# Mutational analysis of a nanobody designed against a Legionella coiled-coil protein

Target, a coiled-coil protein from Legionella (possibly one domain of it): MNNMNDVTNLLSSLEPEFNDFHNLIKDMALVDSSYKKEFTYMKVLVNKGKSTPNFTRKINLLINELNHFGEVLDKIAEDDEARESYVKMGLLDKSVALQKRILSKFS

Starting nanobody, numbered sequentially rather than by an antibody scheme: QLQLVESGGGLVQAGGSLRLSCTASGSTVASGWFRQGPGKEREFVAVINSSSGNTYYVDSVKGRFTISRDNAKNTLYLQMNSLKSEDTAVYYCAALTGLFHIRFYWGKGTRVTVSS

Co-folded model of the target and the binder:
């Protein structure tokens, strides 16, 4: 048990995952021109979330961008050419691993 | 697509209690409550992990609100005691799913009004 705010401690424990998420988005933006704009936009918003001091705004930005990321992954999954490129670069496996790490912090 | 349906909102006097419910159409990893007061951003209230039962609360509700879950019914609860006027908000159920990527789902909300 921690003497600080439980939610603040949870968010602080996720800082490495926030950083890895930002870097993953950056790498994803370099693979396929059809998705470059969406990933570039996500990268900007995740970076804003990292620097936002208000806890509620920070968590809401992260939630929105994780949802957006999932939506784009769904589009890629249905786009055979793009999917193969992301698989070859190892980025879909990296995404799964990162998201499992994030989810494990709630267990 | 996961669907979330909230119920239990209403008008209550300060010091009173309400119990909110949220039924999910499928399995979740974690679920919780957010709220949005008049003119404010939506804010985190509480979350519970579906497997472990671990809970997390925003400081302003600790000791007054209790989140719980009935896994057999896919139903999330928020017991709200010692209600204050500042608890007036639309309360949103939220759920996290994910095998391959994280997805957040929101309910439509249930209104809680705390009068003095």
């Amino acid at each position: 048990m921690n003497n600080m705010n439980d939610v603040t401690n949870l968010l602080s424990s996720l800082e490495p995952e926030f950083n890895d998420f930002h870097n993953l988005i950056k790498d994803m933006a370099l693979v396929d021109s059809s998705y470059k704009k969406e990933f570039t936009y996500m990268k900007v918003l995740v970076n804003k979330g990292k620097s936002t001091p208000n806890f509620t705004r920070k968590i809401n930005l992260l939630i929105n961008e994780l949802n957006h990321f999932g939506e784009v992954l769904d589009k890629i999954a249905e786009d055979d050419e793009a999917r193969e490129s992301y698989v070859k670069m190892g980025l879909l496996d990296k995404s799964v691993a990162l998201q499992k790490r994030i989810l494990s912090k709630f267990s | 697509q996961l669907q979330l349906v909230e119920s239990g909102g209403g008008l209550v006097q300060a010091g009173g209690s309400l119990r909110l419910s949220c039924t999910a159409s499928g399995s979740t990893v974690a679920s919780g409550w957010f709220r949005q007061g008049p003119g404010k951003e939506r804010e985190f209230v509480a979350v519970i992990n579906s497997s472990s039962g671990n809970t997390y609360y925003v400081d302003s509700v600790k000791g007054r609100f209790t989140i719980s879950r009935d896994n057999a019914k896919n139903t999330l609860y928020l017991q709200m005691n010692s209600l204050k006027s500042e608890d007036t908000a639309v309360y949103y159920c939220a759920a996290l799913t994910g095998l391959f990527h994280i997805r957040f789902y929101w309910g439509k909300g249930t209104r809680v009004t705390v009068s003095s």

All structures and effects on binding below are computational predictions, not measurements.

## Round 1: H101D/F104W

The H101D/F104W variant's predicted grip on the target is looser than that of the starting design, which remains the incumbent. Binder H101 originally lies against target G70 and L73 and hydrogen-bonds to D74, while binder F104 rests on target I63 and makes a backbone hydrogen bond to N67. The variant cannot be placed reliably. An aspartate repelled by target D74 or an oversized tryptophan could each be responsible.

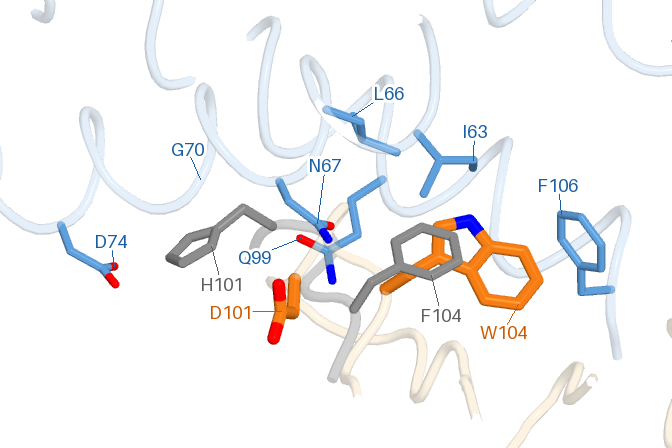
Binder H101D/F104W with target I63, N67, G70 and D74; old side chains are gray, new ones orange and target residues blue. Each close-up shows one of several predicted models, with close polar atoms joined by dashes; the discussion ignores those that don't recur across predictions.

## Round 2: F100W/F104N

The sequence containing F100W/F104N is predicted to bind more loosely than the incumbent. Binder F100 only grazes target V96 and Q99, whereas binder F104 covers target I63. No dependable binding mode emerges. Trading a nonpolar ring for a small amide beside I63 is a plausible cause, although the tryptophan may contribute.

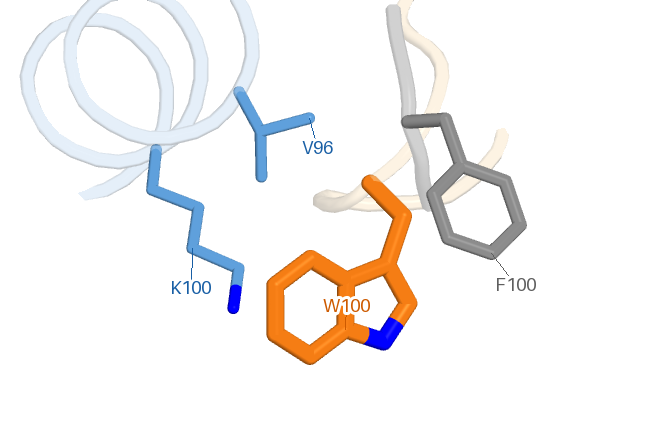
Binder F100W, overlaid on the incumbent's pose, with target V96 and K100.

## Round 3: H101T/I102L

Were the binder to take on H101T/I102L, the expected result would be a loss of binding. Binder I102 nestles among target Q99, I102 and L103, with a backbone hydrogen bond to Q99, and binder H101 meets target G70, L73 and D74. The variant's position is uncertain. Leucine keeps the hydrophobicity but moves the branch point, so shape may matter, though its effect cannot be separated from the threonine's.

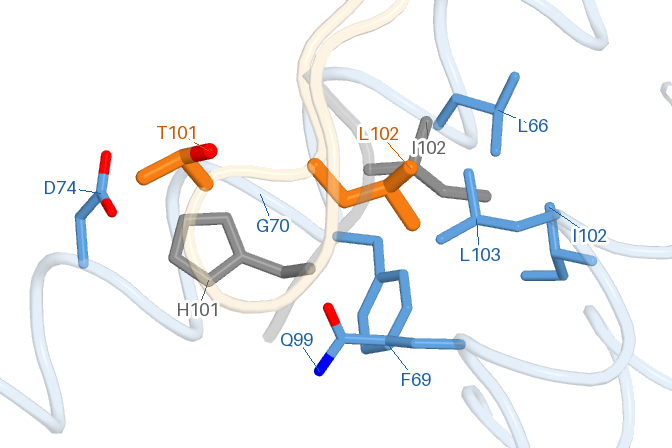
Binder H101T/I102L with target G70, D74, Q99, I102 and L103.

## Round 4: S52L

The S52L variant's modelled hold on the target is looser than the incumbent's. Binder S52 makes only glancing contact with target F106 and S107, and the leucine variant finds no reliable placement. A small polar side chain may suit this end of the target chain better than a bulky hydrophobic one.

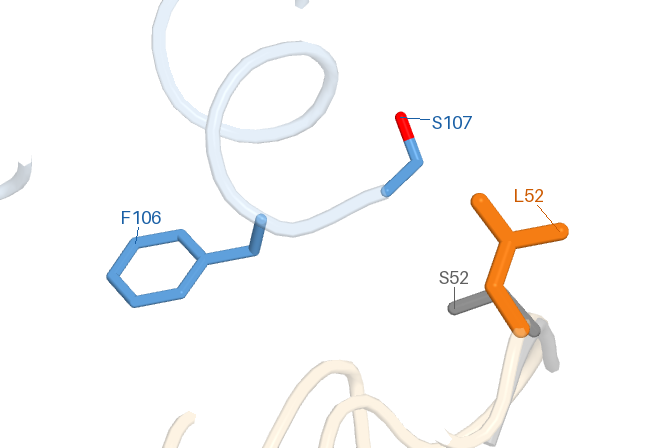
Binder S52L with target F106 and S107.

## Round 5: N49D

The sequence containing N49D is computed to bind more loosely than the incumbent. Binder N49 leans on target F106 and hydrogen-bonds to its backbone, but with aspartate the complex is poorly defined. Aspartate is similar in size, yet it is charged and its side chain cannot donate a hydrogen bond. Either difference could be unfavorable beside the target's backbone carbonyls.

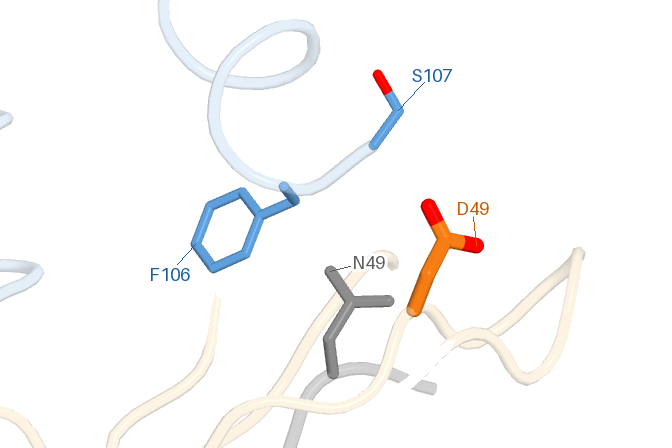
Binder N49D with target F106 and S107.

## Round 6: L96Y

Were the binder to adopt L96Y, predicted binding would fall below the incumbent's. Binder L96 makes a hydrophobic contact with target L103, and the variant has no trustworthy docked position. The longer, rigid tyrosine, with its polar tip, probably fits this nonpolar spot less well.

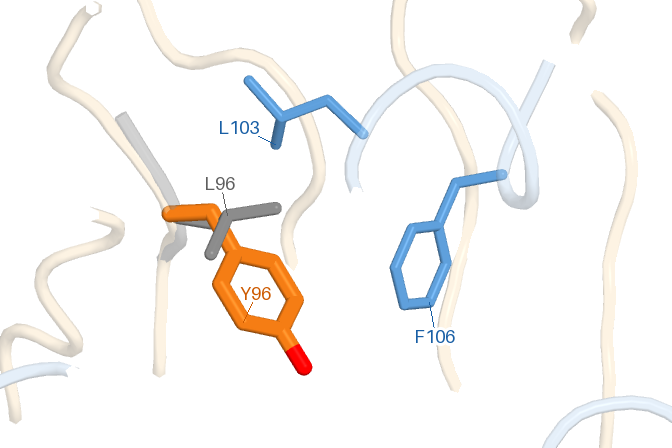
Binder L96Y, overlaid on the incumbent's pose, with target L103 and F106.

## Round 7: S52Y/H101L

The S52Y/H101L variant's predicted grip is looser than the incumbent's. Binder S52 skims target F106 and S107, while binder H101 sits on target G70 and L73 and bonds to D74. The new contacts cannot be assigned with confidence. The result agrees with round 4 in suggesting that bulk is unwelcome at binder position 52, but H101L may share the blame.

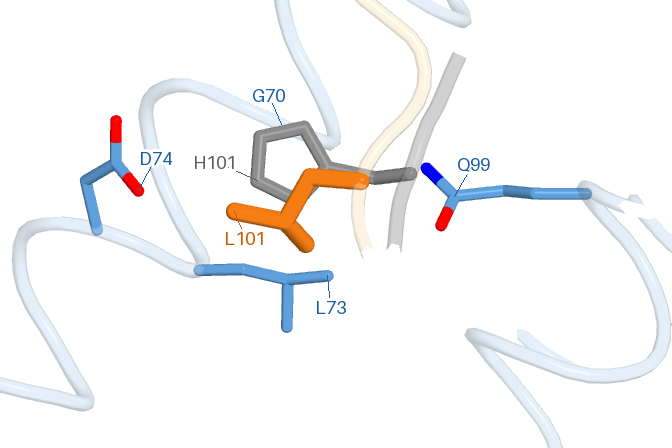
Binder H101L with target G70, L73, D74 and Q99.

## Round 8: L99D/F100P

The sequence containing L99D/F100P is predicted to bind far more tightly and becomes the incumbent. Neither leucine nor aspartate at binder position 99 contacts the target consistently. Binder F100 grazes target V96 and Q99, and its proline replacement only brushes target D74. Elsewhere, binder Y56 shifts from target D6 to N5, binder Y57 gains contact with target M4, and binder D59 approaches the like-charged target D6.

These contacts do not explain so large a gain. Proline may stiffen the loop that presents binder residues 101 to 104, or shedding little-used hydrophobic side chains may favor a better loop shape. Neither mutation can be credited alone.

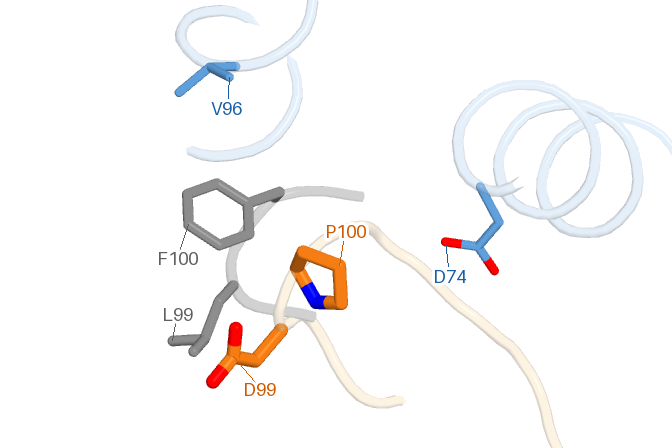
Binder L99D/F100P with target D74 and V96.

## Round 9: P100L/R103G

Were the new incumbent to take on P100L/R103G, the computed result would be a large loss of binding. Binder R103 forms a salt bridge with target D74, which binder P100 touches only lightly. The variant settles into no convincing pose. Glycine cannot pair with the acidic residue, and both substitutions free the backbone, so lost charge pairing and a floppier loop are both candidate causes.

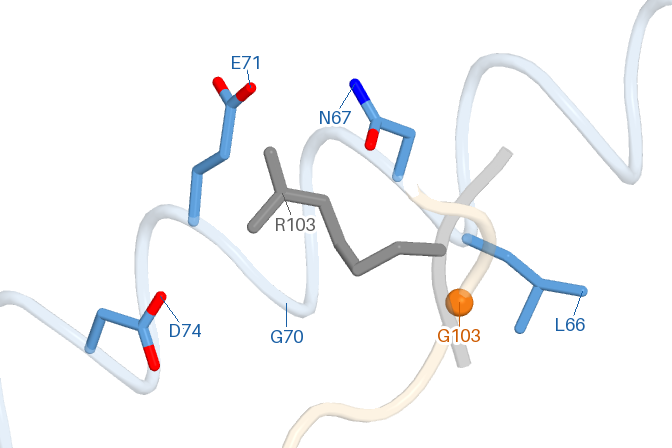
Binder R103G with target N67, G70, E71 and D74.

## Round 10: I102P

The I102P variant's modelled grip is far looser than the incumbent's. Binder I102 fits among target L66, Q99, I102 and L103 and keeps its backbone hydrogen bond to Q99. With proline, no reliable complex is predicted. This single mutation shows that the position is sensitive, probably because proline lacks both isoleucine's hydrophobic reach and a backbone NH, and may also bend the loop.

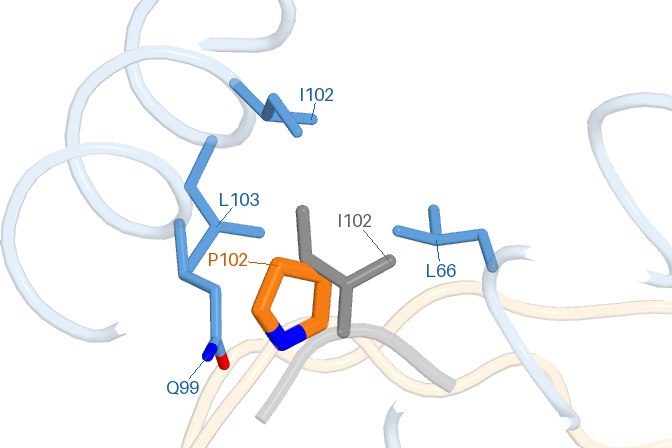
Binder I102P with target L66, Q99, I102 and L103.

## Round 11: H101S/I102P

The sequence containing H101S/I102P is expected to bind far more loosely than the incumbent. It changes both binder H101, which meets target G70, L73 and D74, and the closely packed binder I102. The placement is again uncertain. I102P alone causes a large predicted loss, and the neighboring serine does not rescue it.

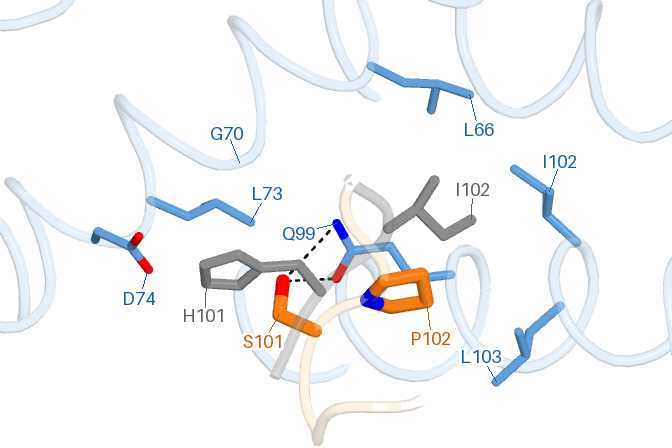
Binder H101S/I102P with target L66, G70, D74, Q99, I102 and L103.

## Round 12: Y56S/F104N

Were the binder to acquire Y56S/F104N, predicted binding would drop sharply. In the incumbent, binder Y56 lies against target N5, V7 and L10, while binder F104 covers target I63, L66 and N67 and bonds to N67 through its backbone. The variant cannot be docked with confidence. Replacing both rings with small polar groups likely strips packing from two separate patches, in unknown shares.

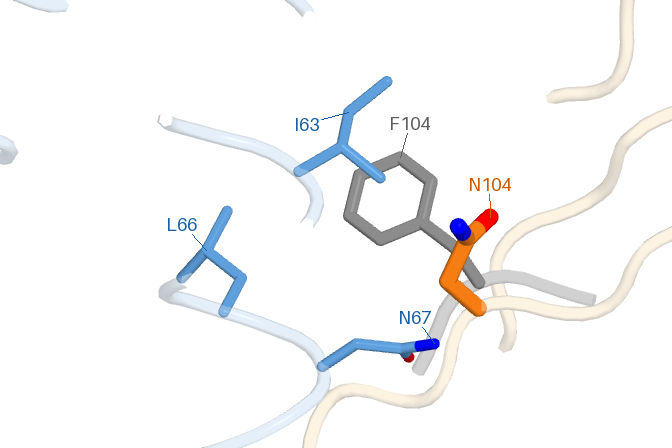
Binder F104N, overlaid on the incumbent's pose, with target I63, L66 and N67.

## Round 13: T55L/H101S

The T55L/H101S variant's computed hold is looser than the incumbent's. Binder T55 hydrogen-bonds to the backbone of target N3 and pairs backbone to backbone with N5, whereas L55 makes no lasting contact. Binder S101 keeps the contact with target G70 and the bond to D74 but loses L73. Binder R103 gains a hydrogen bond to the target G70 backbone and a contact with E71. The losses at one or both mutated sites appear to outweigh these gains.

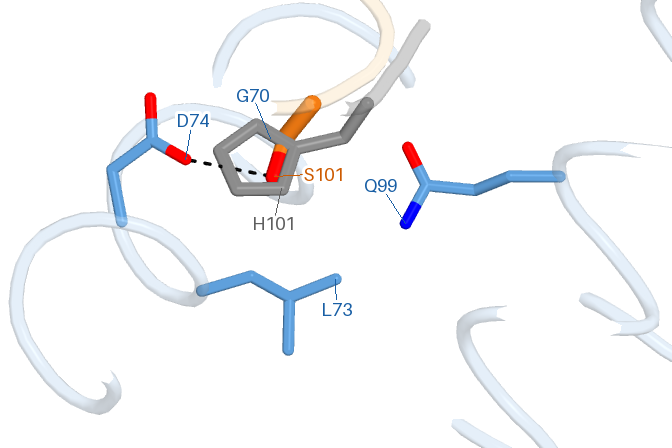
Binder H101S with target G70, L73, D74 and Q99.

## Round 14: T55N/Y56H

The sequence containing T55N/Y56H is predicted to bind more loosely than the incumbent. Binder N55 gives up threonine's bonds to target N3 and N5 and merely grazes D6. Binder H56 touches and hydrogen-bonds to target D6, in place of tyrosine's packing against N5, V7 and L10. Binder Y57 also loses target M4, although binder D59 no longer sits near the like charge of target D6. The new polar contact seems a poor exchange for the broader hold on the target's N-terminal segment.

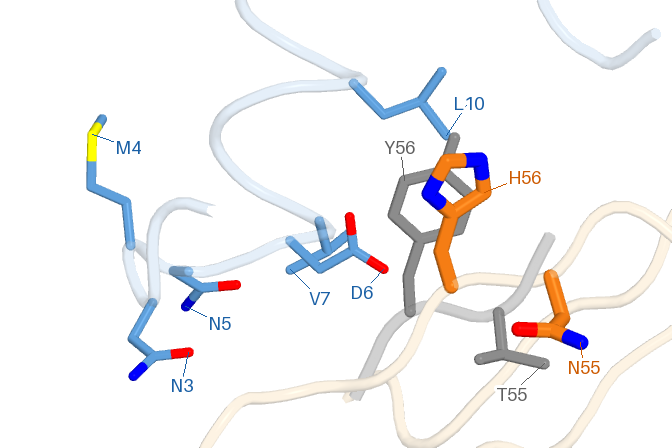
Binder T55N/Y56H with target N3, M4, N5, D6, V7 and L10.

## Round 15: N49S

Were the binder to take on N49S, the predicted result would be an improvement in binding, so this variant becomes the incumbent, retaining L99D/F100P. Binder S49 preserves the hydrogen bond to the target F106 backbone but no longer presses against that residue. Binder R103 gains a bond to the backbone of target G70. Together with round 5, this suggests that the site favors a neutral hydrogen-bond donor and accommodates the smaller one more easily.

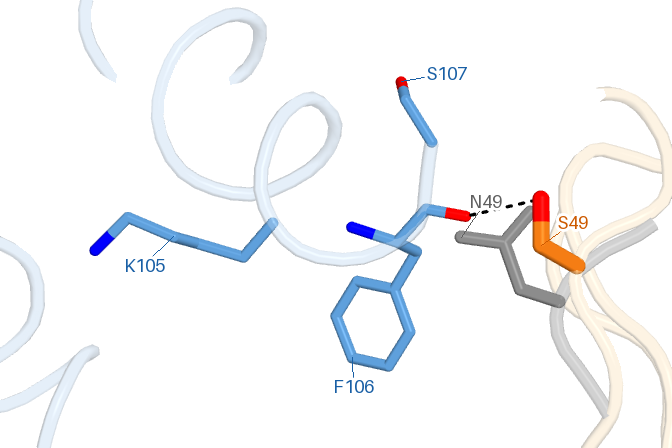
Binder N49S with target K105, F106 and S107.

## Round 16: T55V/H101P

The T55V/H101P variant's predicted grip is about as tight as before, and the incumbent stays. Binder T55 has no persistent contact in this incumbent, and V55 only skims target N5. Binder P101 still rests on target G70 but loses L73 and the hydrogen bond to D74. Binder E41 gains packing against target T56 and R57, as does binder S51 against target S107, while binder V29 loses target L103. The histidine's extra contacts thus appear dispensable here, although the other changes may compensate.

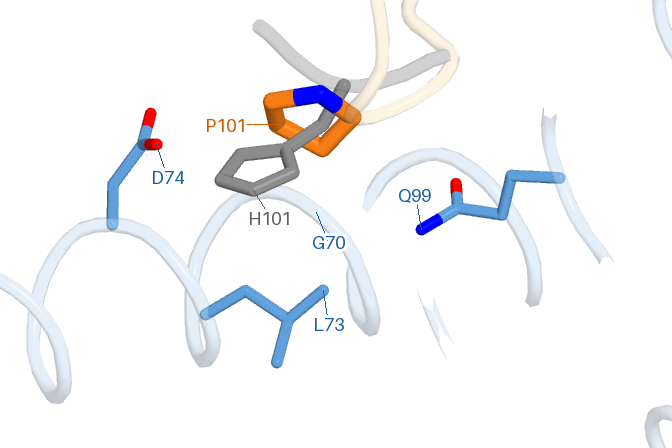
Binder H101P with target G70, L73, D74 and Q99.

## Round 17: N54Y/F104Q

The sequence containing N54Y/F104Q is computed to bind far more loosely than the incumbent. Binder N54 scarcely reaches target S107, whereas binder F104 spans target I63, L66 and N67, with a backbone bond to N67. No credible pose remains. Polar glutamine is probably a poor substitute for the ring on this largely nonpolar patch, though the added tyrosine could also interfere.

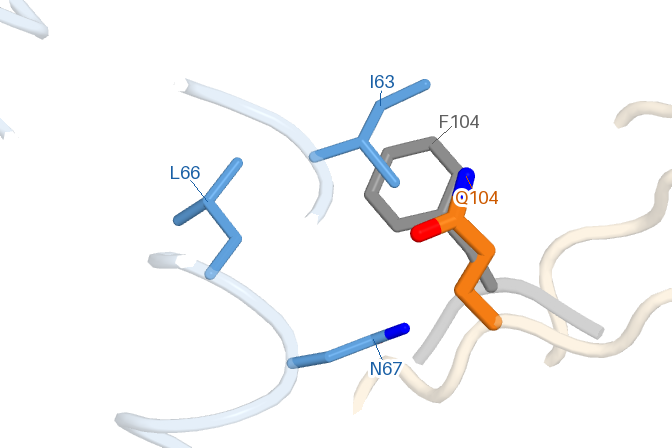
Binder F104Q, overlaid on the incumbent's pose, with target I63, L66 and N67.

## Final design

The best design carries N49S/L99D/F100P. It has a confidently modelled interface and is predicted to bind far more tightly than the starting nanobody.

Final sequence: QLQLVESGGGLVQAGGSLRLSCTASGSTVASGWFRQGPGKEREFVAVISSSSGNTYYVDSVKGRFTISRDNAKNTLYLQMNSLKSEDTAVYYCAALTGDPHIRFYWGKGTRVTVSS

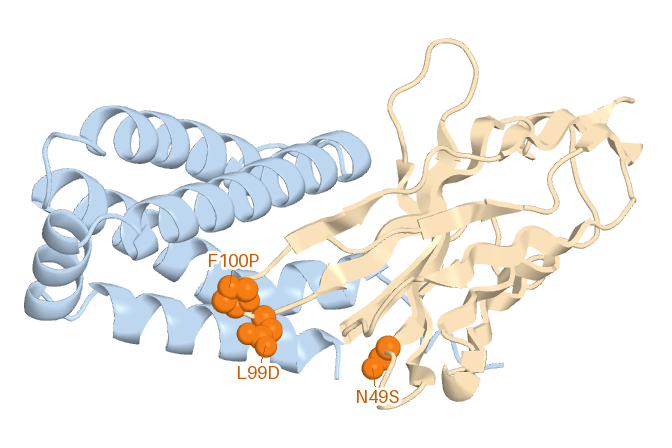
The final complex, with the target pale blue, the binder pale orange and the N49S/L99D/F100P side chains as orange spheres.

## What the target wants from a binder

The predictions favor closely fitted hydrophobic side chains against the target's helices. Binder I102 sits among target L66, Q99, I102 and L103, and binder L96 meets target L103 and F106. Binder F104 covers target I63, L66 and N67, with binder F34 and W106 also reaching target I63. Near the target's N-terminus, the aromatic binder Y56 lies on target D6, V7 and L10.

Around this core, the favored design pairs binder R103 with target D74 and binder E41 with target R57. Small neutral side chains suit binder positions 49 and 52, where serines bond to the backbones of target F106 and S107. Aspartate and proline at binder positions 99 and 100 are favored as a pair despite little direct contact, and position 101 tolerates proline, at least alongside T55V.

Single mutations predict that the binder should avoid aspartate at 49, leucine at 52, tyrosine at 96 and especially proline at 102. The predictions also disfavor replacing binder Y56, R103 or F104, although that evidence comes only from paired mutations.